# Antibody variants against an Aspergillus beta/gamma crystallin domain protein

The target was a beta/gamma crystallin 'Greek key' domain-containing protein from Aspergillus.

Target sequence (residues cited without a prefix): MYTFRALSLLSTLLLVGLSGASTTTIGIETEEGSRSVQVPLNECHQLGEFEVYGVFISKTCRLFTGVGCTGRTTLLQAGQHSSSEAVYIDSLFCYP

Starting Fv (heavy chain H: and light chain L:, each numbered sequentially): VH: QITLKESGPTLVKPTQTLTLTCTVSGFSLTDRSVHWIRQPPGKALEWLGNIKKSGSTRYNAAFMSRLTITKDNSKNQVVLTMNNMDPVDTATYYCARRDAGSYSFDYWGQGTLVTVSS VL: DIQMTQSPSSLSASVGDRVTITCKASQDIEKYLAWYQQKPGKAPKLLIYDASSRATGVPDRFSGSGYGTDFTFTISSLQPEDIATYFCQQPFNSYSTFGQGTKLEIK

Predicted starting complex, target first:
Amino acid sequence: MYTFRALSLLSTLLLVGLSGASTTTIGIETEEGSRSVQVPLNECHQLGEFEVYGVFISKTCRLFTGVGCTGRTTLLQAGQHSSSEAVYIDSLFCYP
Amino acid sequence: QITLKESGPTLVKPTQTLTLTCTVSGFSLTDRSVHWIRQPPGKALEWLGNIKKSGSTRYNAAFMSRLTITKDNSKNQVVLTMNNMDPVDTATYYCARRDAGSYSFDYWGQGTLVTVSS
Amino acid sequence: DIQMTQSPSSLSASVGDRVTITCKASQDIEKYLAWYQQKPGKAPKLLIYDASSRATGVPDRFSGSGYGTDFTFTISSLQPEDIATYFCQQPFNSYSTFGQGTKLEIK
Repeated sequence: MYTFRALSLLSTLLLVGLSGASTTTIGIETEEGSRSVQVPLNECHQLGEFEVYGVFISKTCRLFTGVGCTGRTTLLQAGQHSSSEAVYIDSLFCYP
Repeated sequence: QITLKESGPTLVKPTQTLTLTCTVSGFSLTDRSVHWIRQPPGKALEWLGNIKKSGSTRYNAAFMSRLTITKDNSKNQVVLTMNNMDPVDTATYYCARRDAGSYSFDYWGQGTLVTVSS
Repeated sequence: DIQMTQSPSSLSASVGDRVTITCKASQDIEKYLAWYQQKPGKAPKLLIYDASSRATGVPDRFSGSGYGTDFTFTISSLQPEDIATYFCQQPFNSYSTFGQGTKLEIK
């Protein structure tokens, strides 16, 4: 005795998780307070200059000092990262 | 009660240096940033820059060569200095407090009109 | 910089009319948009933050909506005391920019 429907239900559930436009939420800490930002994965995302003392990320992200993922870069693994001095970022790229 | 009030000269000659003072009450300059924003007559608001609770500053790139913002926490004063004034700098100058949660400007001074002319 | 484009630049309406003003950001700013009212000779007053949240003491006739780049400010029933210029502002990043304003007049 076997179930004919198990494969189609599993395939339907898996399709929900395959969106190429999926996002990650990052936390940004500035001297004036904190901000939550939605960042799409697998593309350069423009932030528009943040004066950053800390970030909380759940994906690997590369932070950039210039527009359009240009300038100096820092690669950060998932987790909390902090700095005693402001780090100016303008764009980022987050990996799945 | 939170208040901010701008004070300083209302008439400045071209090439002179403008100095404006923002006096705050009802909050501490060690807890909030203060921003300077101006409005030329009939035109949009222009953000000039800020001084943060730590004393660090950020300036609008269009003005950063001429602009200095300082503060004295014990006197509750924030000072704007703008060099080499020109008639196009004629505007109402505001100081405002930024809310930490929304980052919106929740309290503004009444503003002071500064006219730059010979 | 994040550019804020506001429309219309002016409009004239009658008491009781529904008034709509729009603001467009040059990049995605999520919900982080504020609306201000500025009466002649006065400082701006915060009305709406986070696109749709009314500041304390702001009447129910003022509302906002939008997400991302396109935002709308609405006065549901215009009152005589609503004569003012209305500005949007992005407080999204560490740099603040304002829309050019919409001058609202009563017919």

All structures and binding effects here were computed, and would need confirming by experiment.

## The heavy chain and the target's glutamates

The H:Lys52Arg/H:Ser102Gly/L:Glu30Met mutant showed greatly reduced predicted binding compared with the start. Originally, H:Lys52 lay against Glu31 and formed a salt bridge with Glu51, the H:Ser102 backbone hydrogen-bonded to Arg35, and L:Glu30 rested on Val37 and Gln38, bonding to the latter's backbone. The mutant could not be placed reliably on the target, so its contacts were unknown and no single substitution could be blamed.

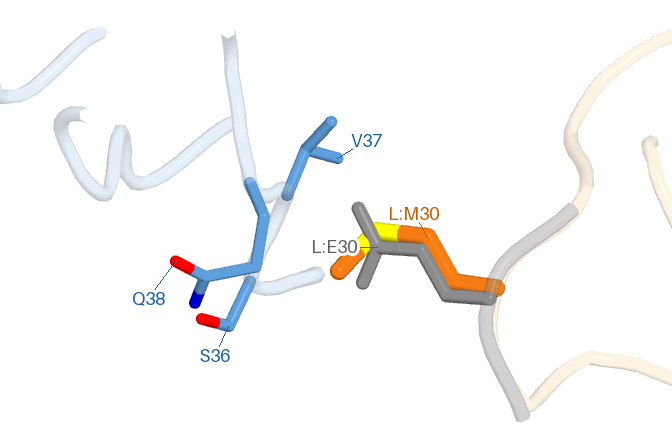
L:Glu30Met overlaid on the earlier pose near Ser36, Val37 and Gln38, with the old side chain gray, the new one orange and target residues blue. The close-ups each come from a single predicted structure, whose polar contacts are dashed; the text goes by what most predictions agree on, which may be fewer bonds.

H:Arg98Phe/H:Ser102Gly/L:Asn93Phe pushed predicted binding sharply downward. H:Arg98 had formed a salt bridge with Glu32, while L:Asn93 had bonded to the Gly48 backbone and touched Phe50. Phenylalanine can supply neither a charge nor a side-chain hydrogen bond, which may explain the loss, although no trustworthy complex emerged and H:Ser102 had changed too.

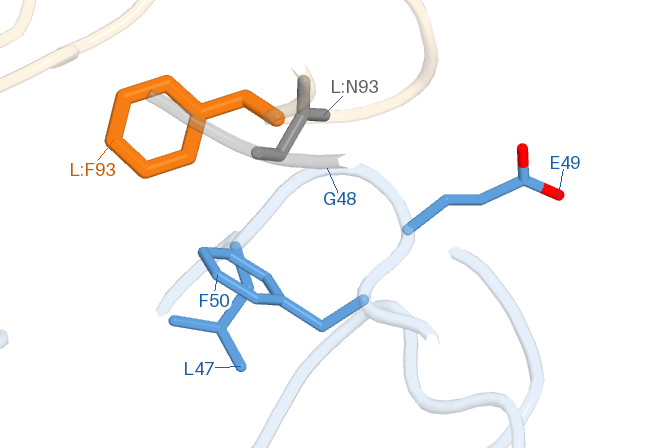
L:Asn93Phe overlaid on the earlier pose beside target Leu47, Gly48, Glu49 and Phe50.

The H:Lys52Tyr mutant's modelled grip was looser than that of the start. Its position on the target was uncertain, but this was a lone substitution, and it removed the positive charge paired with Glu51. Losing that salt bridge was the likely cost.

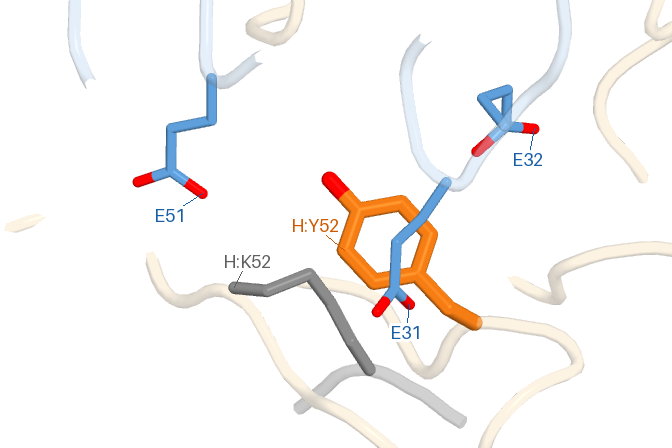
H:Lys52Tyr with target Glu31, Glu32 and Glu51.

The H:Ser33Asn/H:Lys52Tyr/L:Glu30Thr mutant showed much weaker computed binding. Besides removing the lysine, it altered H:Ser33, which had hydrogen-bonded to Glu32, and the light-chain contact with Val37 and Gln38. The steeper fall suggested an added cost from one or both extra substitutions, though there was no dependable structure to inspect. The start remained the running best.

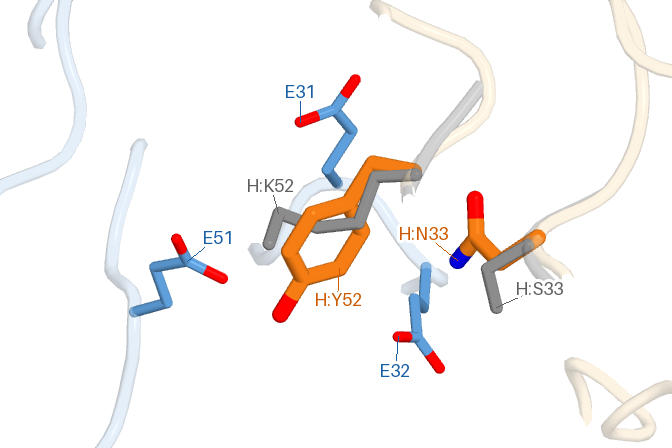
H:Lys52Tyr and H:Ser33Asn superposed on the earlier pose near target Glu31, Glu32 and Glu51.

## Both chains around Glu49 and its loop

H:Arg58Tyr/H:Ala100Tyr/L:Tyr95Arg pushed predicted binding upward, and all three substitutions were carried forward in the new running best. H:Arg58 had paired with Glu49 and leaned on Tyr88; its tyrosine replacement hydrogen-bonded to Glu49 and lay against Glu51. H:Ala100 had hardly reached Glu32 and Gly33, whereas the larger tyrosine settled against Glu32. L:Tyr95 had only grazed Glu49, and arginine made fuller contact. Plausibly the light chain now supplied the positive charge near Glu49 while the new rings covered more surface, but the contributions were not separated.

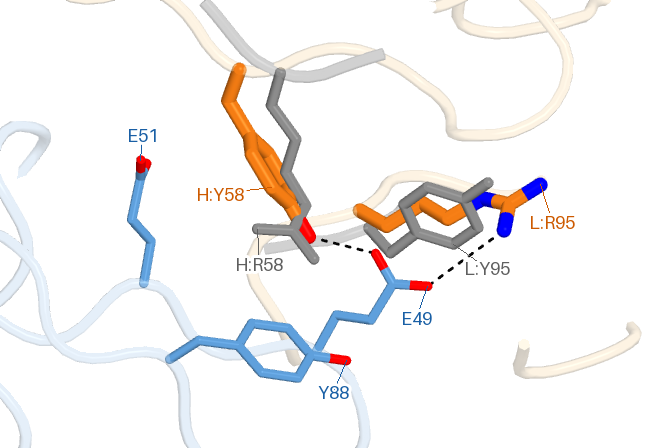
H:Arg58Tyr and L:Tyr95Arg with target Glu49, Glu51 and Tyr88.

With H:Ser54Tyr/L:Gln27Tyr/L:Tyr32His, the expected grip was far looser than that of the running best. H:Ser54 had bonded to Glu31 through both backbone and side chain, and L:Tyr32 had lain along Arg35 while bonding to the Ser36 backbone. L:Gln27 had merely brushed Gln46 through Gly48. No clear binding mode emerged, and disturbing either of the better-engaged residues could have been responsible.

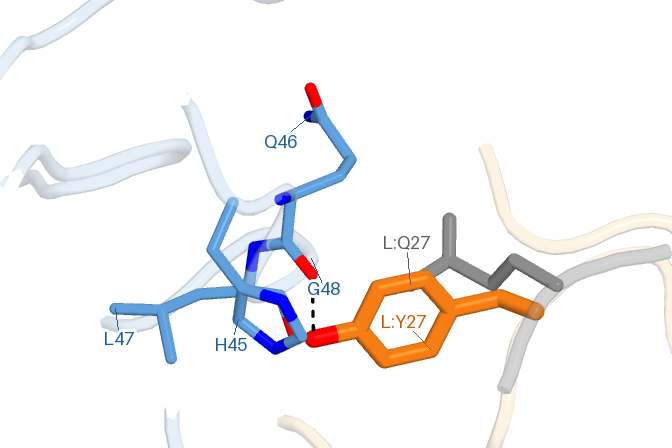
L:Gln27Tyr beside target His45, Gln46, Leu47 and Gly48.

The H:Lys52Tyr/H:Tyr103Thr/L:Ser94Gln mutant showed greatly reduced predicted binding and no settled orientation. H:Tyr103 had covered Glu32, Gly33 and Arg35 and bonded to Thr30, a span threonine would struggle to match. L:Ser94 had fitted against Phe50 and Glu51, bonding to the backbones of Glu49 and Glu51. With the H:Lys52 salt bridge also removed, there were several possible causes.

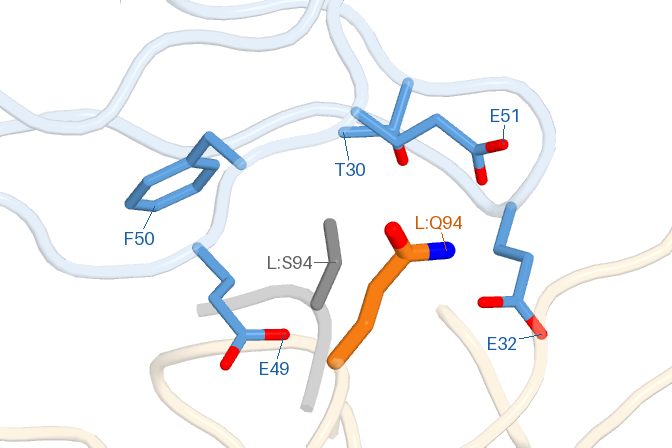
L:Ser94Gln overlaid on the earlier pose among target Thr30, Glu32, Glu49, Phe50 and Glu51.

On its own, L:Arg95Gln drove computed binding steeply downward. The arginine had rested against Glu49, and with glutamine the complex could no longer be modelled convincingly. Glutamine is polar but shorter and neutral, so arginine's charge or reach probably mattered beside this acidic residue.

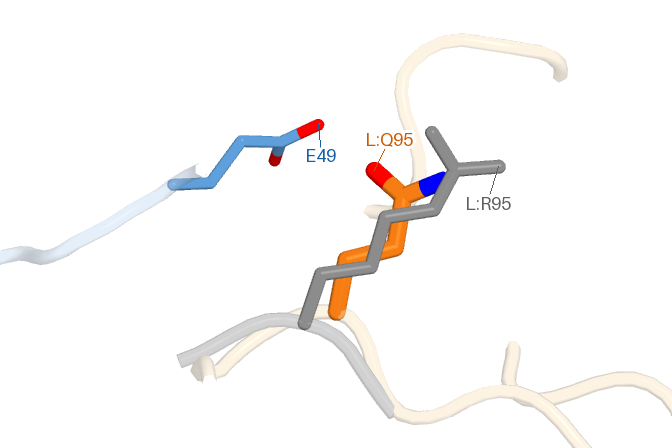
L:Arg95Gln superposed on the earlier pose next to target Glu49.

The L:Ser94Gly mutant's predicted grip was much looser, and its placement was unresolved. Glycine could in principle keep serine's main-chain bond to Glu49, but it lacks the hydroxyl that reached the Glu51 backbone and offers little surface to Phe50. Those losses, perhaps with added loop flexibility, were a reasonable explanation.

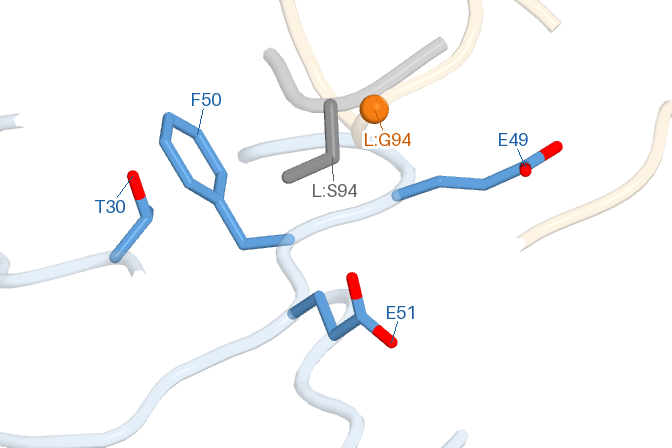
L:Ser94Gly overlaid on the earlier pose with target Thr30, Glu49, Phe50 and Glu51.

## The loops surrounding Glu32, Arg35 and Phe50

The H:Tyr100Arg/H:Tyr103Arg/L:Asn93Ile mutant showed far poorer modelled binding. Both tyrosines had pressed against Glu32, and L:Asn93 had followed Gly48 through Phe50. Arginines might seem suited to an acidic target, but H:Tyr103 also bordered Arg35, where another positive charge could be repelled. Without a credible complex, that remained conjecture.

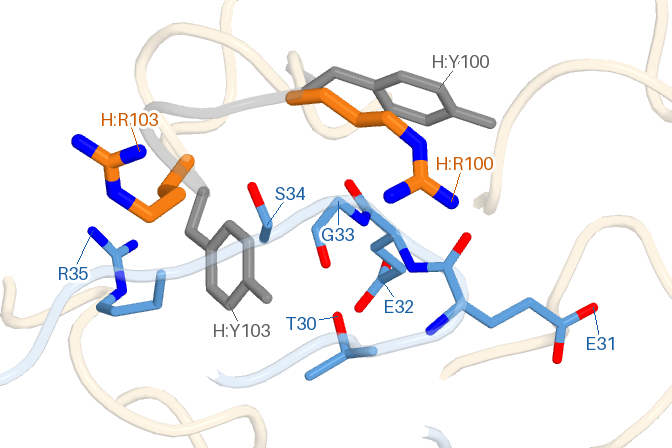
H:Tyr103Arg and H:Tyr100Arg superposed on the earlier pose along target Thr30 through Arg35.

H:Thr57Arg/H:Tyr100Lys/L:Tyr32Glu sent predicted binding a long way down. H:Thr57 had made only glancing contact with Glu51, while H:Tyr100 and L:Tyr32 had lain against Glu32 and Arg35, respectively. Each new charge looked complementary to its target neighbour, yet no reliable arrangement resulted. Charge matching may have been a poor exchange for the aromatic contacts.

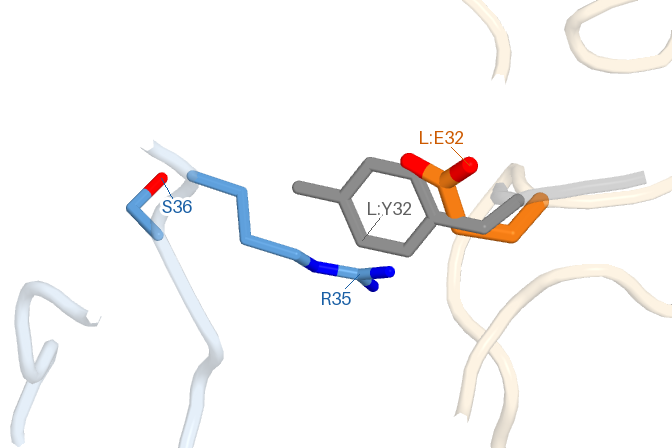
L:Tyr32Glu with target Arg35 and Ser36.

The H:Tyr58Arg/L:Phe92Tyr/L:Arg95Trp mutant's computed grip was looser than that of the running best. H:Arg58 contacted Phe50 and Tyr88 where tyrosine had met Glu49 and Glu51, and L:Trp95 lay on Phe50 instead of Glu49. L:Tyr92 kept the backbone bond to Arg35 and gained a hydrogen bond to His45, but gave up phenylalanine's hydrophobic contacts with Val37, Leu47 and Phe50. Elsewhere, H:His35 lost its bond to Glu32, L:Ser94 its bond to the Glu51 backbone, and L:Asn93 its contact with Glu49. The new interactions apparently did not repay these losses.

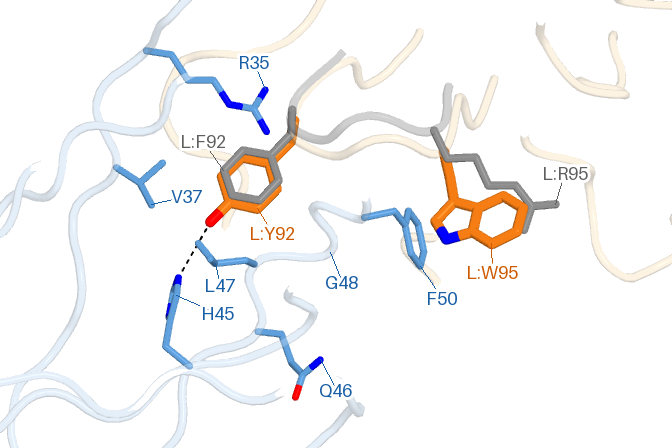
L:Phe92Tyr and L:Arg95Trp with target residues including Arg35, Val37, His45, Leu47 and Phe50.

The H:His35Phe/H:Lys52Asn/L:Ser94Gln mutant showed severely reduced predicted binding. Phenylalanine could not reproduce histidine's hydrogen bond to Glu32, nor asparagine the salt bridge to Glu51, and glutamine may have been too long for the serine's niche beside Phe50. The bound geometry was too uncertain to distinguish these possibilities.

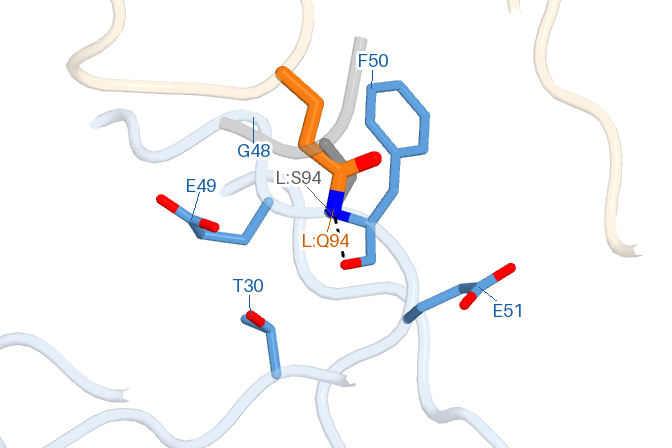
L:Ser94Gln near target Thr30 and Gly48 through Glu51.

H:Tyr103Trp/L:Tyr32Val/L:Arg95Asn pushed expected binding strongly downward and left no well-defined complex. It enlarged one ring bordering Arg35, removed another, and took away the arginine beside Glu49. Given the earlier result with L:Arg95Gln, that last change was a suspect, but tryptophan and valine could not be judged separately.

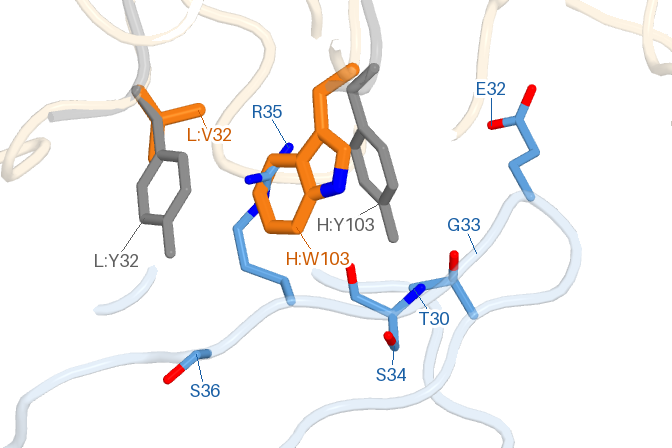
H:Tyr103Trp and L:Tyr32Val overlaid on the earlier pose near target Thr30 and Glu32 through Ser36.

## CDR-H2 and CDR-H3 along the Thr30 to Gly33 loop

The H:Lys52Tyr/H:Tyr103Phe/L:Pro91Ala mutant's predicted grip was tighter, making it the running best. H:Phe103 lost the hydrogen bond to Thr30 but still covered Glu32, Gly33 and Arg35, and L:Ala91 kept proline's backbone bond to Arg35. H:Tyr52 touched Glu31, Glu32 and Glu51 without the salt bridge. H:Lys53 also drew back from Glu31, and L:Glu30 no longer nestled against Val37 and Gln38. These contacts did not explain the gain. Since H:Lys52Tyr alone had been unfavorable, the benefit probably came from one or both of its companions.

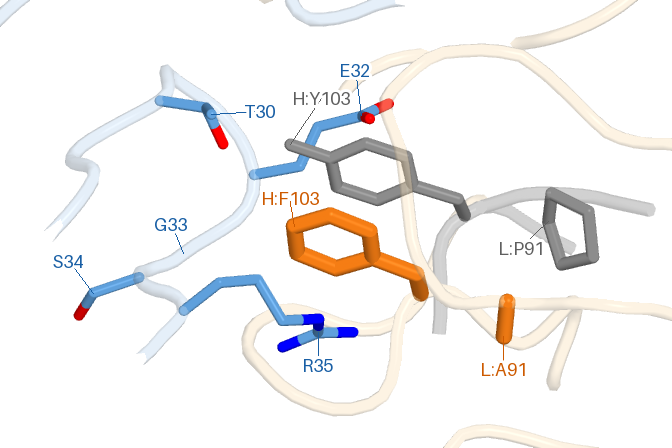
H:Tyr103Phe and L:Pro91Ala with target Thr30 and Glu32 through Arg35.

The H:Tyr52Lys mutant showed improved predicted binding and became the running best, retaining H:Phe103 and L:Ala91. Lysine stayed against Glu31 and Glu51 and restored the salt bridge to the latter. L:Glu30 regained contact with Gln38, L:Phe92 with Leu47, and L:Tyr32 its bond to the Ser36 backbone, although L:Gln27 lost a bond to the Leu47 backbone. Lysine had now outperformed tyrosine in two backgrounds, consistent with a preference for charge pairing here. An improved combination had evidently concealed an unfavorable substitution.

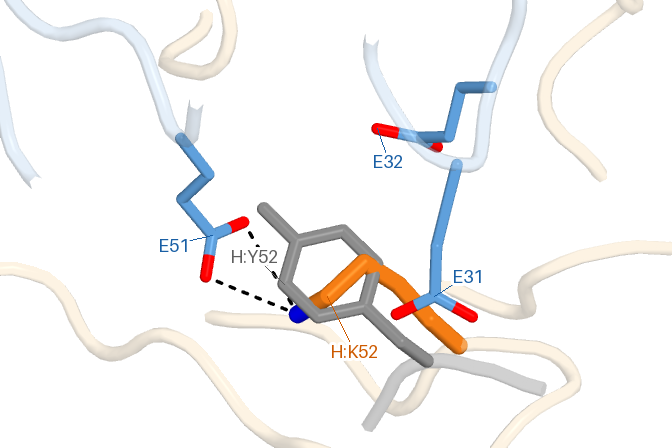
H:Tyr52Lys with target Glu31, Glu32 and Glu51.

H:Lys53Arg/H:Tyr58Asn/H:Phe103Tyr pushed computed binding far downward and was not kept. H:Arg53 hydrogen-bonded to Glu31, which lysine had scarcely reached, and H:Tyr103 added bonds to Thr30 and the Gly33 backbone. H:Asn58 bonded to Glu51 but abandoned Glu49 and Tyr88. Meanwhile, H:Ser102 lost its bond to Arg35, H:Lys52 sat less snugly against Glu51, and L:Asp1 came close to the like-charged Glu49. The extra hydrogen bonds seemingly could not offset these costs, though no substitution was isolated.

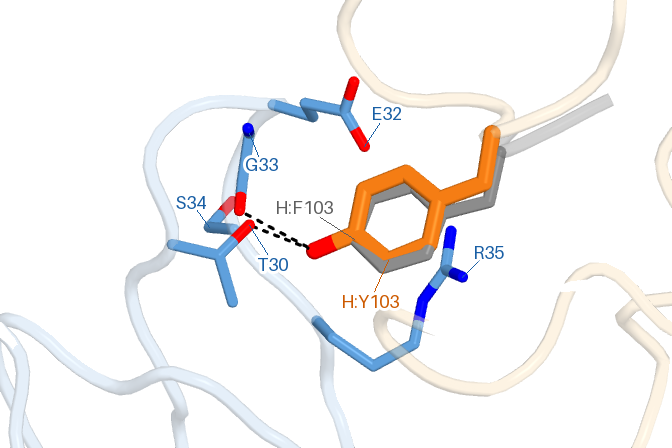
H:Phe103Tyr beside target Thr30 and Glu32 through Arg35.

## The whole interface

The overall best was the design obtained with H:Tyr52Lys, which was predicted to bind far better than the start. It differed from the start by H:Arg58Tyr/H:Ala100Tyr/H:Tyr103Phe/L:Pro91Ala/L:Tyr95Arg, and its interface was modelled with confidence.

Its sequence: VH: QITLKESGPTLVKPTQTLTLTCTVSGFSLTDRSVHWIRQPPGKALEWLGNIKKSGSTYYNAAFMSRLTITKDNSKNQVVLTMNNMDPVDTATYYCARRDYGSFSFDYWGQGTLVTVSS VL: DIQMTQSPSSLSASVGDRVTITCKASQDIEKYLAWYQQKPGKAPKLLIYDASSRATGVPDRFSGSGYGTDFTFTISSLQPEDIATYFCQQAFNSRSTFGQGTKLEIK

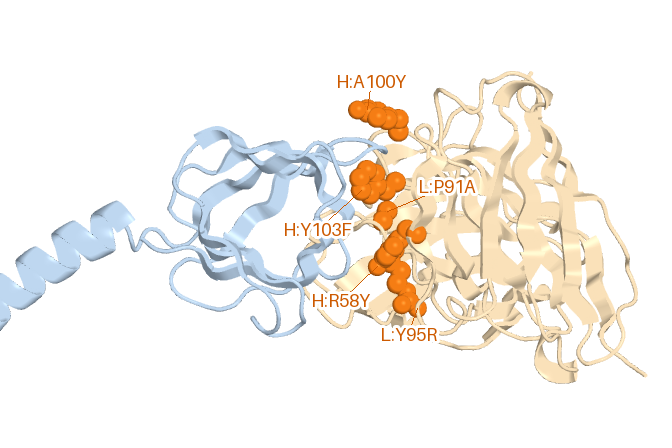
The whole final complex, with the target pale blue, the binder pale orange and side chains that differ from the start as orange spheres.

The predictions favored a binder that met the target's glutamates with well-placed positive charges: H:Lys52 at Glu51, H:Arg98 at Glu32, and L:Arg95 at Glu49, all salt-bridged in the final model. Compact polar side chains supported them, with H:Ser33 and H:His35 at Glu32, H:Ser54 at Glu31, and L:Ser94 along the backbone from Glu49 to Glu51. The evidence was firmest for H:Lys52, L:Ser94 and L:Arg95, each tested by a lone substitution.

Aromatic rings carried much of the remaining interface. The better designs had tyrosine at H:58 beside Glu49, at H:100 against Glu32 and at L:32 along Arg35, with phenylalanine at L:92 on the hydrophobic patch of Val37, Leu47 and Phe50. Phenylalanine at H:103 and alanine at L:91 were favored as a pair.

The predictions argued against neutral replacements for H:Lys52 or L:Arg95, and against removing the L:Ser94 side chain. Less directly, they disfavored trading the interface rings for small or charged residues, even where a new hydrogen bond or an opposite charge looked attractive.